# Nanobody variants against a Deinococcus DUF309 protein

A surface that mixes nonpolar side chains, charged groups and loop backbone requires a binder to bury the first without leaving the others short of polar partners. This was the problem posed by a site spanning the helices and loops of a DUF309 domain-containing protein from Deinococcus. All structures and binding outcomes here came from computation, not from experiment.

Target sequence: MQERLKKGILLFNARQYWEAHEAWEELWMQATGDDRKALSVLILFAAAMHKRWVHGSLTHRNFHKAQRHLNEIPCLFEGINLCSLKETVWQALSDPEVTPEIPLD

Starting nanobody (VHH) sequence: QVQLVESGGGLVQAGGSLRLSCAASGSISDENLDGWYRQAPGKQRELVATISSDGLTNYADSVKGRFTISRDNAKNTVYLQMNSLKPEDTAVYYCRHEEAKGGKYFYYWGQGTQVTVSS

Folding the sequences together gives this model.
């Protein structure tokens, strides 16, 4: 697993969504094709969580952008099930008691 | 400051339709998140549908293509149109309204309305 991908996962799981977003953007700048879309999904999930819980926004625009990318790629990216993560992020945008977690294997 | 009243529940045969309404009264913020949850006996409450303040909707996989959430901002009312109902949809349905005011979040729940789908 690429080091910056893992760094972003650790930050995301620690609820440091802005920092996770930044770590994944560094990878995204070099990525193409399905990998770039998968990184966009992760980046947009982090942006949605940050906007919701740090800035108090009740919009879902970033989440829906992530869904559009996810509809065009496989669920599995570098051992991460993006489709399962999408469901947990959706719940977490509505419920502060739900914390999304990306498993590290 | 916000009161929610659900209506439109009842008994319906499988394959039928119902429309639930959730009327909000009181001081309503322009920035809000509305949703429908359901709870069947002996089960945990589950999220069914949401509509965000920017009008975007999302649904649980079990109801996609059958249920539609909508909002009439002039009436401060959220709807859940339920088509092609199945016995598995039998539950108490709750509307939930969340809004942001002054950097804080406020959560409101309706009293629930029973939906029973017979085979």
């Amino acid at each position: 697993m690429q080091e910056r991908l893992k760094k972003g996962i650790l930050l995301f799981n620690a609820r440091q969504y802005w920092e996770a977003h930044e770590a994944w953007e560094e990878l995204w700048m070099q990525a193409t094709g399905d990998d770039r879309k998968a990184l966009s999904v992760l980046i947009l999930f982090a942006a949605a969580m940050h906007k919701r819980w740090v800035h108090g926004s009740l919009t879902h625009r970033n989440f829906h952008k992530a869904q559009r990318h996810l509809n065009e790629i496989p669920c599995l990216f570098e051992g991460i099930n993006l489709c399962s993560l999408k469901e947990t992020v959706w719940q977490a945008l509505s419920d502060p008691e739900v914390t999304p977690e990306i498993p590290l294997d | 400051q916000v009161q929610l009243v659900e209506s439109g529940g009842g008994l319906v045969q499988a394959g039928g339709s119902l429309r639930l309404s959730c009327a909000a009264s009181g001081s309503i913020s322009d920035e809000n998140l509305d949703g429908w949850y359901r709870q069947a006996p002996g089960k945990q409450r589950e999220l069914v549908a949401t509509i965000s303040s920017d009008g975007l909707t999302n649904y649980a996989d079990s109801v996609k293509g059958r249920f539609t959430i909508s909002r009439d901002n002039a009436k401060n009312t959220v709807y859940l149109q339920m088509n092609s109902l199945k016995p598995e949809d039998t539950a108490v349905y709750y509307c939930r309204h969340e809004e942001a005011k002054g950097g804080k979040y406020f959560y409101y729940w309706g009293q629930g309305t029973q939906v029973t789908v017979s085979s």

Residues were numbered sequentially along each chain, without an antibody numbering scheme. Each variant was built from and compared with the working design, the best one up to that point.

## 1. D54->S and L56->I

The CDR2 mutations D54->S and L56->I greatly reduced predicted binding. Binder D54 had packed against target T59, hydrogen-bonded to the backbone of target H60 and R61, and formed a salt bridge with that arginine. Binder L56 had rested on target R61 and H64. Serine removed the charge and isoleucine moved the branch nearer the backbone, but the variant had no reliable pose and their effects could not be separated.

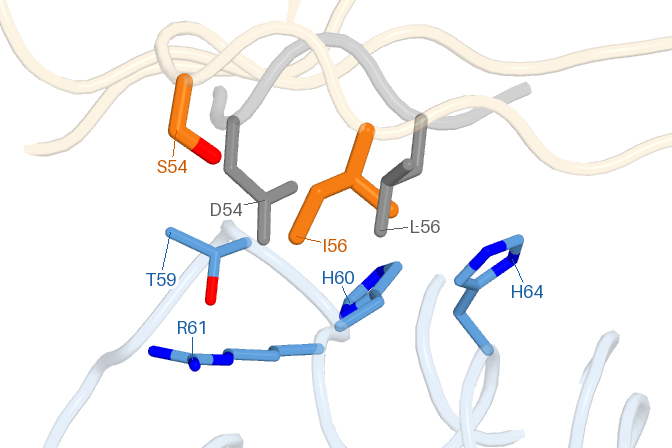
L56->I and D54->S near target T59, H60, R61 and H64, with old side chains in gray, new ones in orange and target residues in blue. Throughout, dashed lines are the polar contacts of just the one model drawn; the text follows the consensus of the predictions, so the two can differ.

## 2. Y59->M and E98->Y

Together, Y59->M in CDR2 and E98->Y in CDR3 were expected to hurt binding severely. Binder Y59 had only grazed target W90, whereas binder E98 had paired with target R52 and lain against target L58. No dependable complex emerged. An aromatic ring may have fitted poorly at binder position 98, although the methionine could also have contributed.

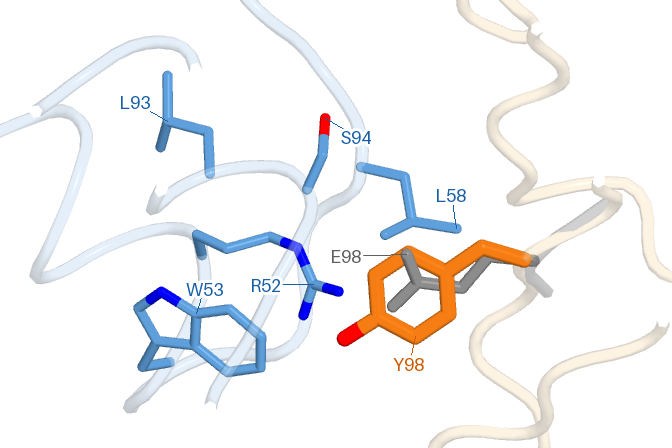
E98->Y, laid onto the earlier design's pose, with target R52, W53, L58, L93 and S94.

## 3. L33->I and Y107->V

A variant with L33->I in CDR1 and Y107->V in CDR3 was far inferior by the score. Binder L33 had packed against target L58 and S94, while binder Y107 had skimmed target R52 and P96. Both replacements were beta-branched and may have altered local packing, but the binding mode was too uncertain to show how.

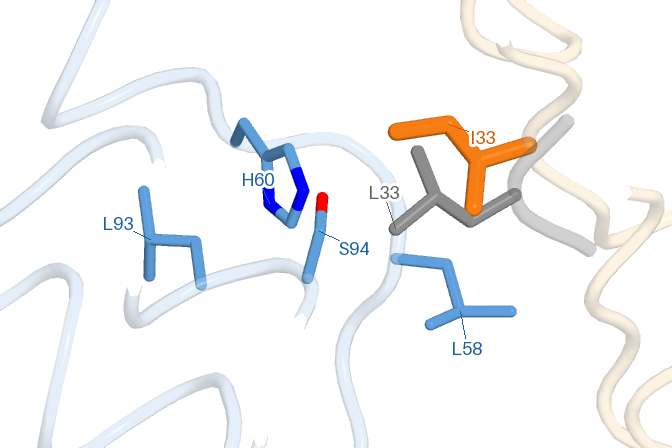
L33->I beside target L58, H60, L93 and S94.

## 4. D54->N

With D54->N alone, predicted binding was sharply reduced. Asparagine kept nearly the same shape but could not form the salt bridge to target R61, and the variant could not be placed with confidence. This suggested that the carboxylate mattered, either as a charge or as a hydrogen-bond acceptor for the target backbone.

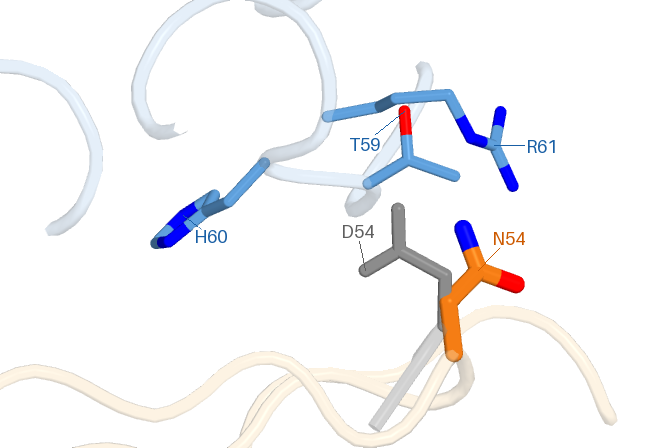
D54->N, superimposed on the earlier design's pose, near target T59, H60 and R61.

## 5. T57->Y and E98->L

Combining T57->Y in CDR2 with E98->L in CDR3 improved predicted binding, and this variant became the working design. The backbone hydrogen bond from binder position 57 to target H64 gave way to a glancing contact. Binder L98 lost the salt bridge to target R52 but stayed against target L58, a suitable nonpolar partner. Binder A60 and A100 gained packing on target W90 and L58, respectively. Added nonpolar contact may have outweighed the polar losses, though neither mutation was tested alone.

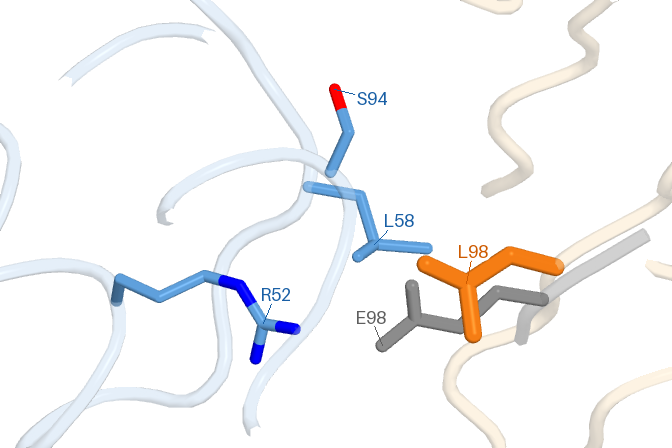
E98->L with target R52, L58 and S94.

## 6. L98->F

The CDR3 mutation L98->F was expected to hurt binding substantially. Leucine had packed against target L58, but phenylalanine yielded no credible pose. Taken with the tyrosine in variant 2, this suggested that the space accommodated a flexible or aliphatic side chain more readily than a rigid ring.

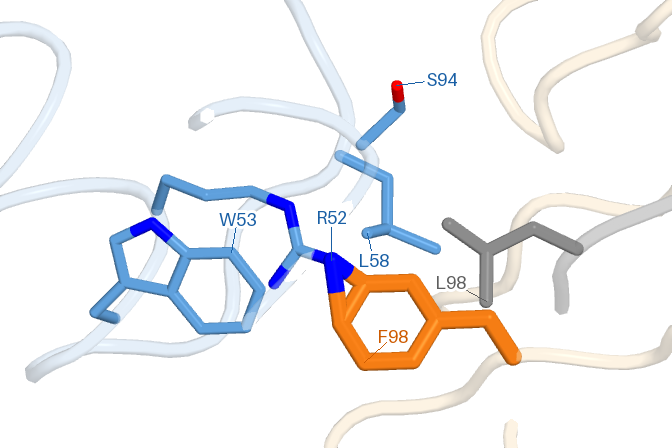
L98->F among target R52, W53, L58 and S94.

## 7. E31->D

In CDR1, E31->D proved superior by the score and was carried forward. The shorter acid retained the hydrogen bond to the backbone of target L58 while giving up packing on that residue. Elsewhere, binder Y107 gained a hydrogen bond to target D95, and binder Y105 lost its packing on target R52 and its bond to that residue's backbone. Aspartate may have made the retained bond with less loss of flexibility, but the contacts did not clearly explain the gain.

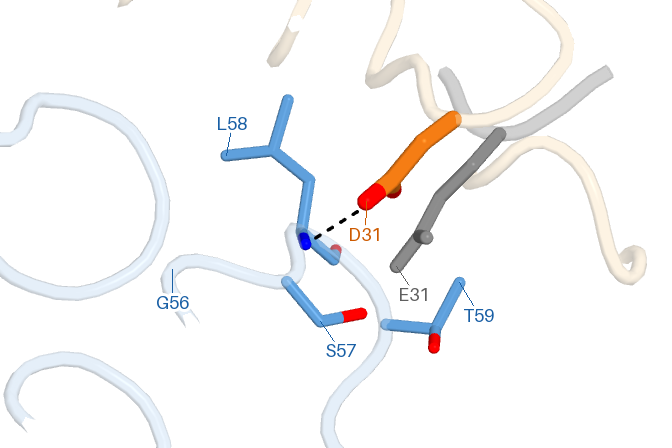
E31->D alongside target G56, S57, L58 and T59.

## 8. D54->Y

Predicted binding was heavily reduced by D54->Y in CDR2. In the working design, the aspartate had still packed against target T59 and formed a salt bridge with target R61. The bulky, neutral tyrosine left the complex poorly defined. As with serine and asparagine, loss of the carboxylate was a plausible cause.

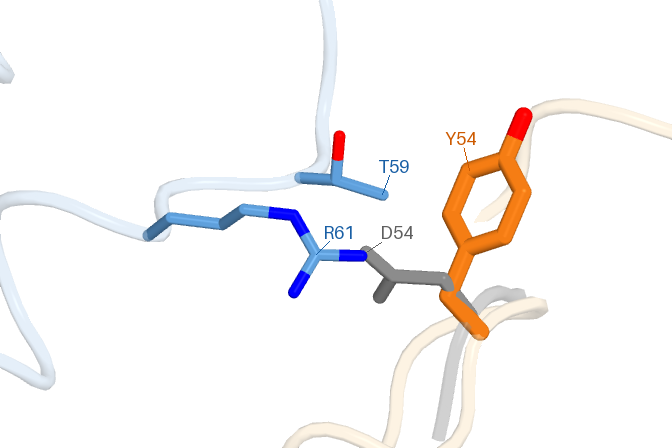
D54->Y, placed on the earlier design's pose, with target T59 and R61.

## 9. S53->D

The CDR2 mutation S53->D gave a variant that was inferior by the score. By this stage the serine had no persistent target contact, and aspartate made none either. Binder Y57 gained a backbone hydrogen bond to target H64, but binder D31 lost its bond to target L58 and binder D54 no longer packed against target T59. The effect was probably indirect, perhaps through a change in loop shape.

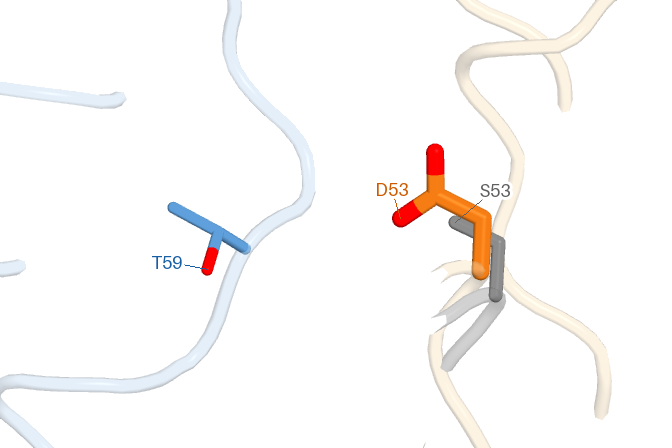
S53->D near target T59.

## 10. N58->S and Y107->F

The pairing of N58->S in CDR2 with Y107->F in CDR3 was expected to hurt binding badly. Binder N58 had hydrogen-bonded to target Q67 and packed against target F63 and W90. The shorter serine kept only W90 among these and bonded to target H64 instead. Binder F107 stayed on target P96 but lacked the hydroxyl to bond with target D95. Binder D54 also lost its salt bridge, and binder Y105 exchanged a backbone bond to target G56 for one to target R52. The polar losses may have added up, but neither mutation could be singled out.

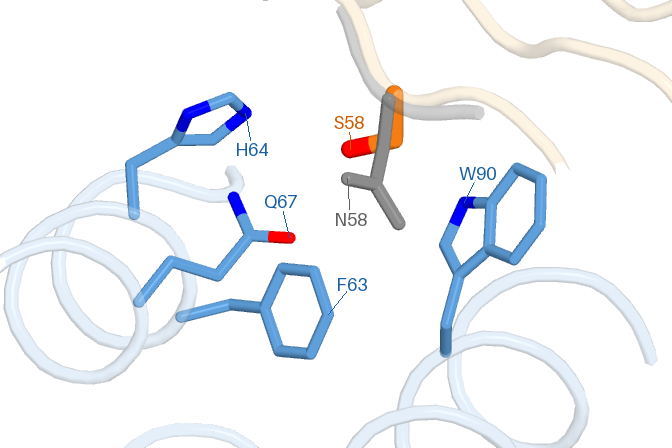
N58->S with target F63, H64, Q67 and W90.

## 11. N58->W and Y105->H

Introducing N58->W in CDR2 and Y105->H in CDR3 reduced predicted binding by a wide margin. Tryptophan replaced the compact amide that had bonded to target Q67. Histidine replaced a tyrosine that had bonded to the backbone of target G56 and covered target G56, L58 and P96. Crowding at the first position or lost coverage at the second could have been responsible, but no trustworthy pose was available to distinguish them.

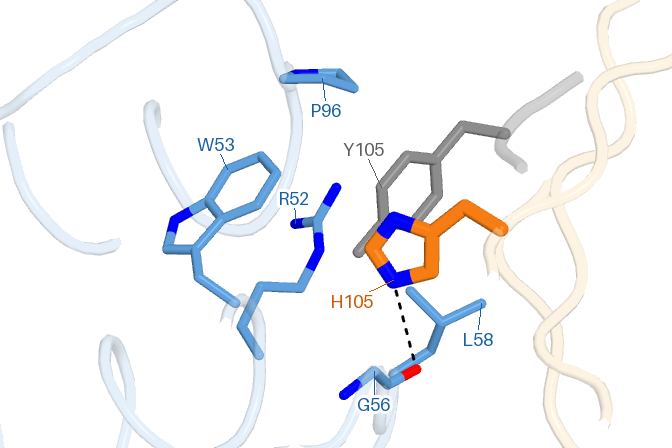
Y105->H beside target R52, W53, G56, L58 and P96.

## 12. S53->N and L56->Q

With S53->N and L56->Q, both in CDR2, the variant was inferior by the score. Binder position 53 still made no lasting target contact. At binder position 56, packing shifted from target R61 and H64 to target H60 and H64, while binder Y105 lost its hold on target G56. Leucine may have suited the arginine's aliphatic stem better than glutamine did, although the asparagine's role remained unresolved.

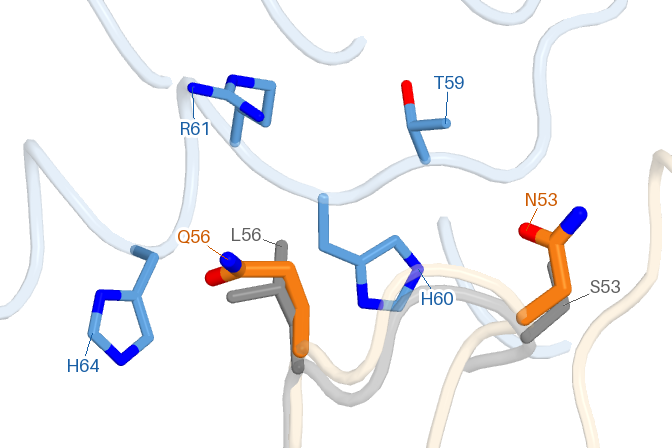
L56->Q and S53->N near target T59, H60, R61 and H64.

## 13. A100->N and Y107->D

The CDR3 mutations A100->N and Y107->D were expected to help binding, and both entered the working design. Alanine had touched only target L58. Asparagine kept that contact and added packing on target G56 and a hydrogen bond to its backbone, which glycine leaves accessible. Binder D107 lost the tyrosine's contacts with target D95 and P96 and formed no stable replacements. Binder D31, L56 and R96 gained packing on target L58, H60 and D95, respectively. The new backbone bond offered a possible explanation, but this comparison did not isolate it.

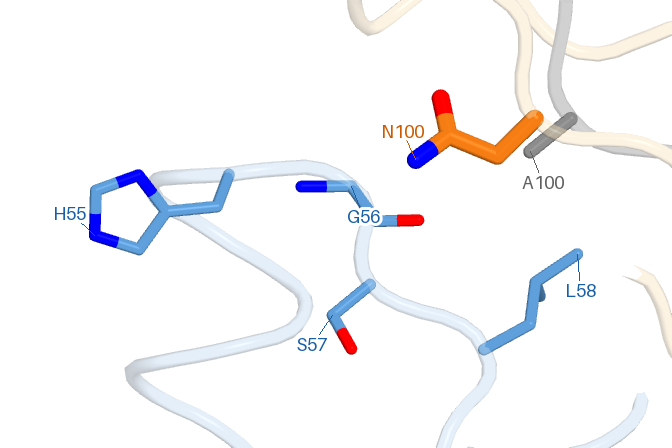
A100->N with target H55, G56, S57 and L58.

## 14. L56->Q and G103->K

Predicted binding was reduced when L56->Q in CDR2 accompanied G103->K in CDR3. Binder Q56 gained a hydrogen bond to target H64 but again lost packing on target R61. Glycine had brushed target H55, whereas lysine found no steady partner. Binder D31 lost its contacts with target L58, and binder L33 left target S94. New packing by binder L98 on target S94 and binder Y105 on target R52 apparently did not compensate. Either mutation could have caused the decline.

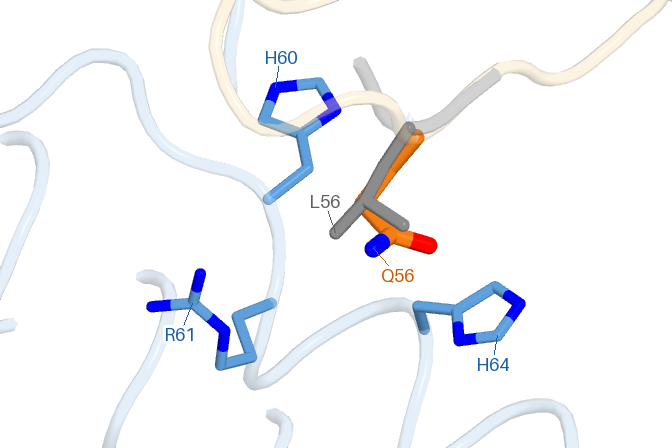
L56->Q beside target H60, R61 and H64.

## 15. N100->A

The CDR3 reversion N100->A was expected to hurt binding. Alanine retained packing on target L58 but lost both interactions with target G56. Binder Y105 also lost its bond to the backbone of target G56, and binder D31 its packing on target L58. This single mutation showed that the asparagine contributed to the prediction, possibly by steadying neighboring contacts as well as making its own.

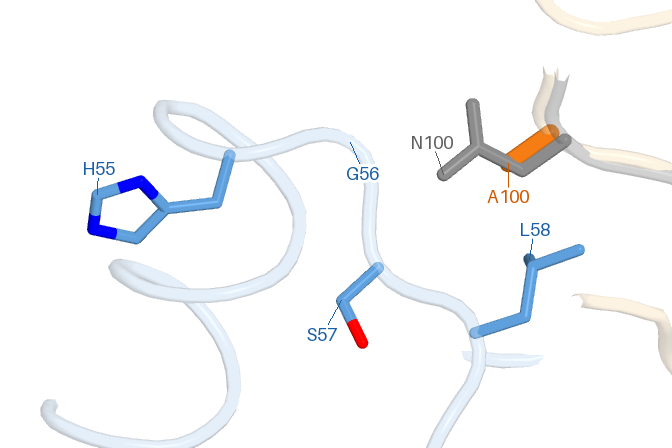
N100->A with target H55, G56, S57 and L58.

## 16. N100->I

The variant carrying N100->I in CDR3 was inferior by the score. Isoleucine packed along target G56, S57 and L58, but its side chain could not hydrogen-bond to their backbone. Binder Y105 lost contact with target G56, and binder D31 again stopped packing against target L58. Together with the alanine result, this suggested that the position needed a polar partner for the backbone more than extra nonpolar surface.

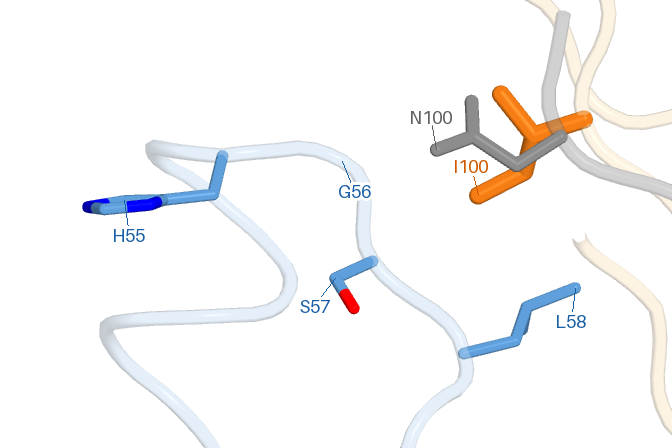
N100->I along target H55, G56, S57 and L58.

## Final design and the target's preferences

The best design was variant 13, carrying E31->D, T57->Y, E98->L, A100->N and Y107->D. Its predicted binding was greatly improved over the start, and its interface was modelled with confidence.

Final sequence: QVQLVESGGGLVQAGGSLRLSCAASGSISDDNLDGWYRQAPGKQRELVATISSDGLYNYADSVKGRFTISRDNAKNTVYLQMNSLKPEDTAVYYCRHLENKGGKYFDYWGQGTQVTVSS

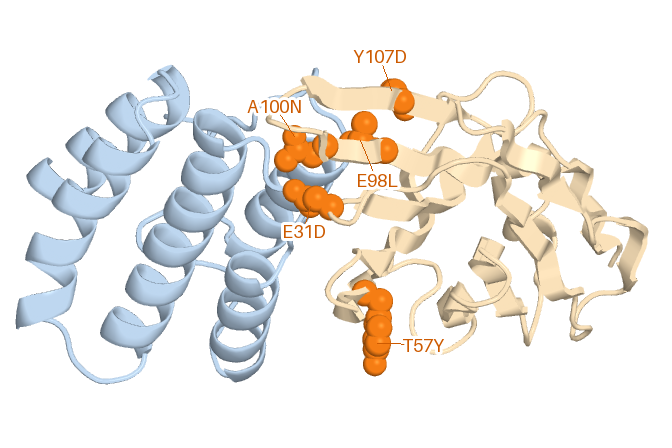
The final complex, with the target in pale blue, the binder in pale orange and side chains that differ from the start as orange spheres.

The predictions favored surrounding target L58 with nonpolar groups while hydrogen-bonding to the nearby backbone. Binder L33, L98 and Y105 supplied packing, the short acid of binder D31 bonded to target L58, and binder N100 and Y105 bonded to target G56. A second patch centered on target W90, which met binder L47, T50, N58 and A60, with the N58 amide also reaching target Q67. Binder L56 lay across target H60, R61 and H64, and binder R96 engaged target S94 and D95.

The predictions also favored aspartate at binder position 54, although its salt bridge to target R61 was not evident in the final model. They argued against neutral residues there, an aromatic ring at binder position 98, alanine or isoleucine at 100, and aspartate at 53. Keeping binder L33, L56, N58 and Y105 was favored more tentatively, because each was changed only alongside another mutation.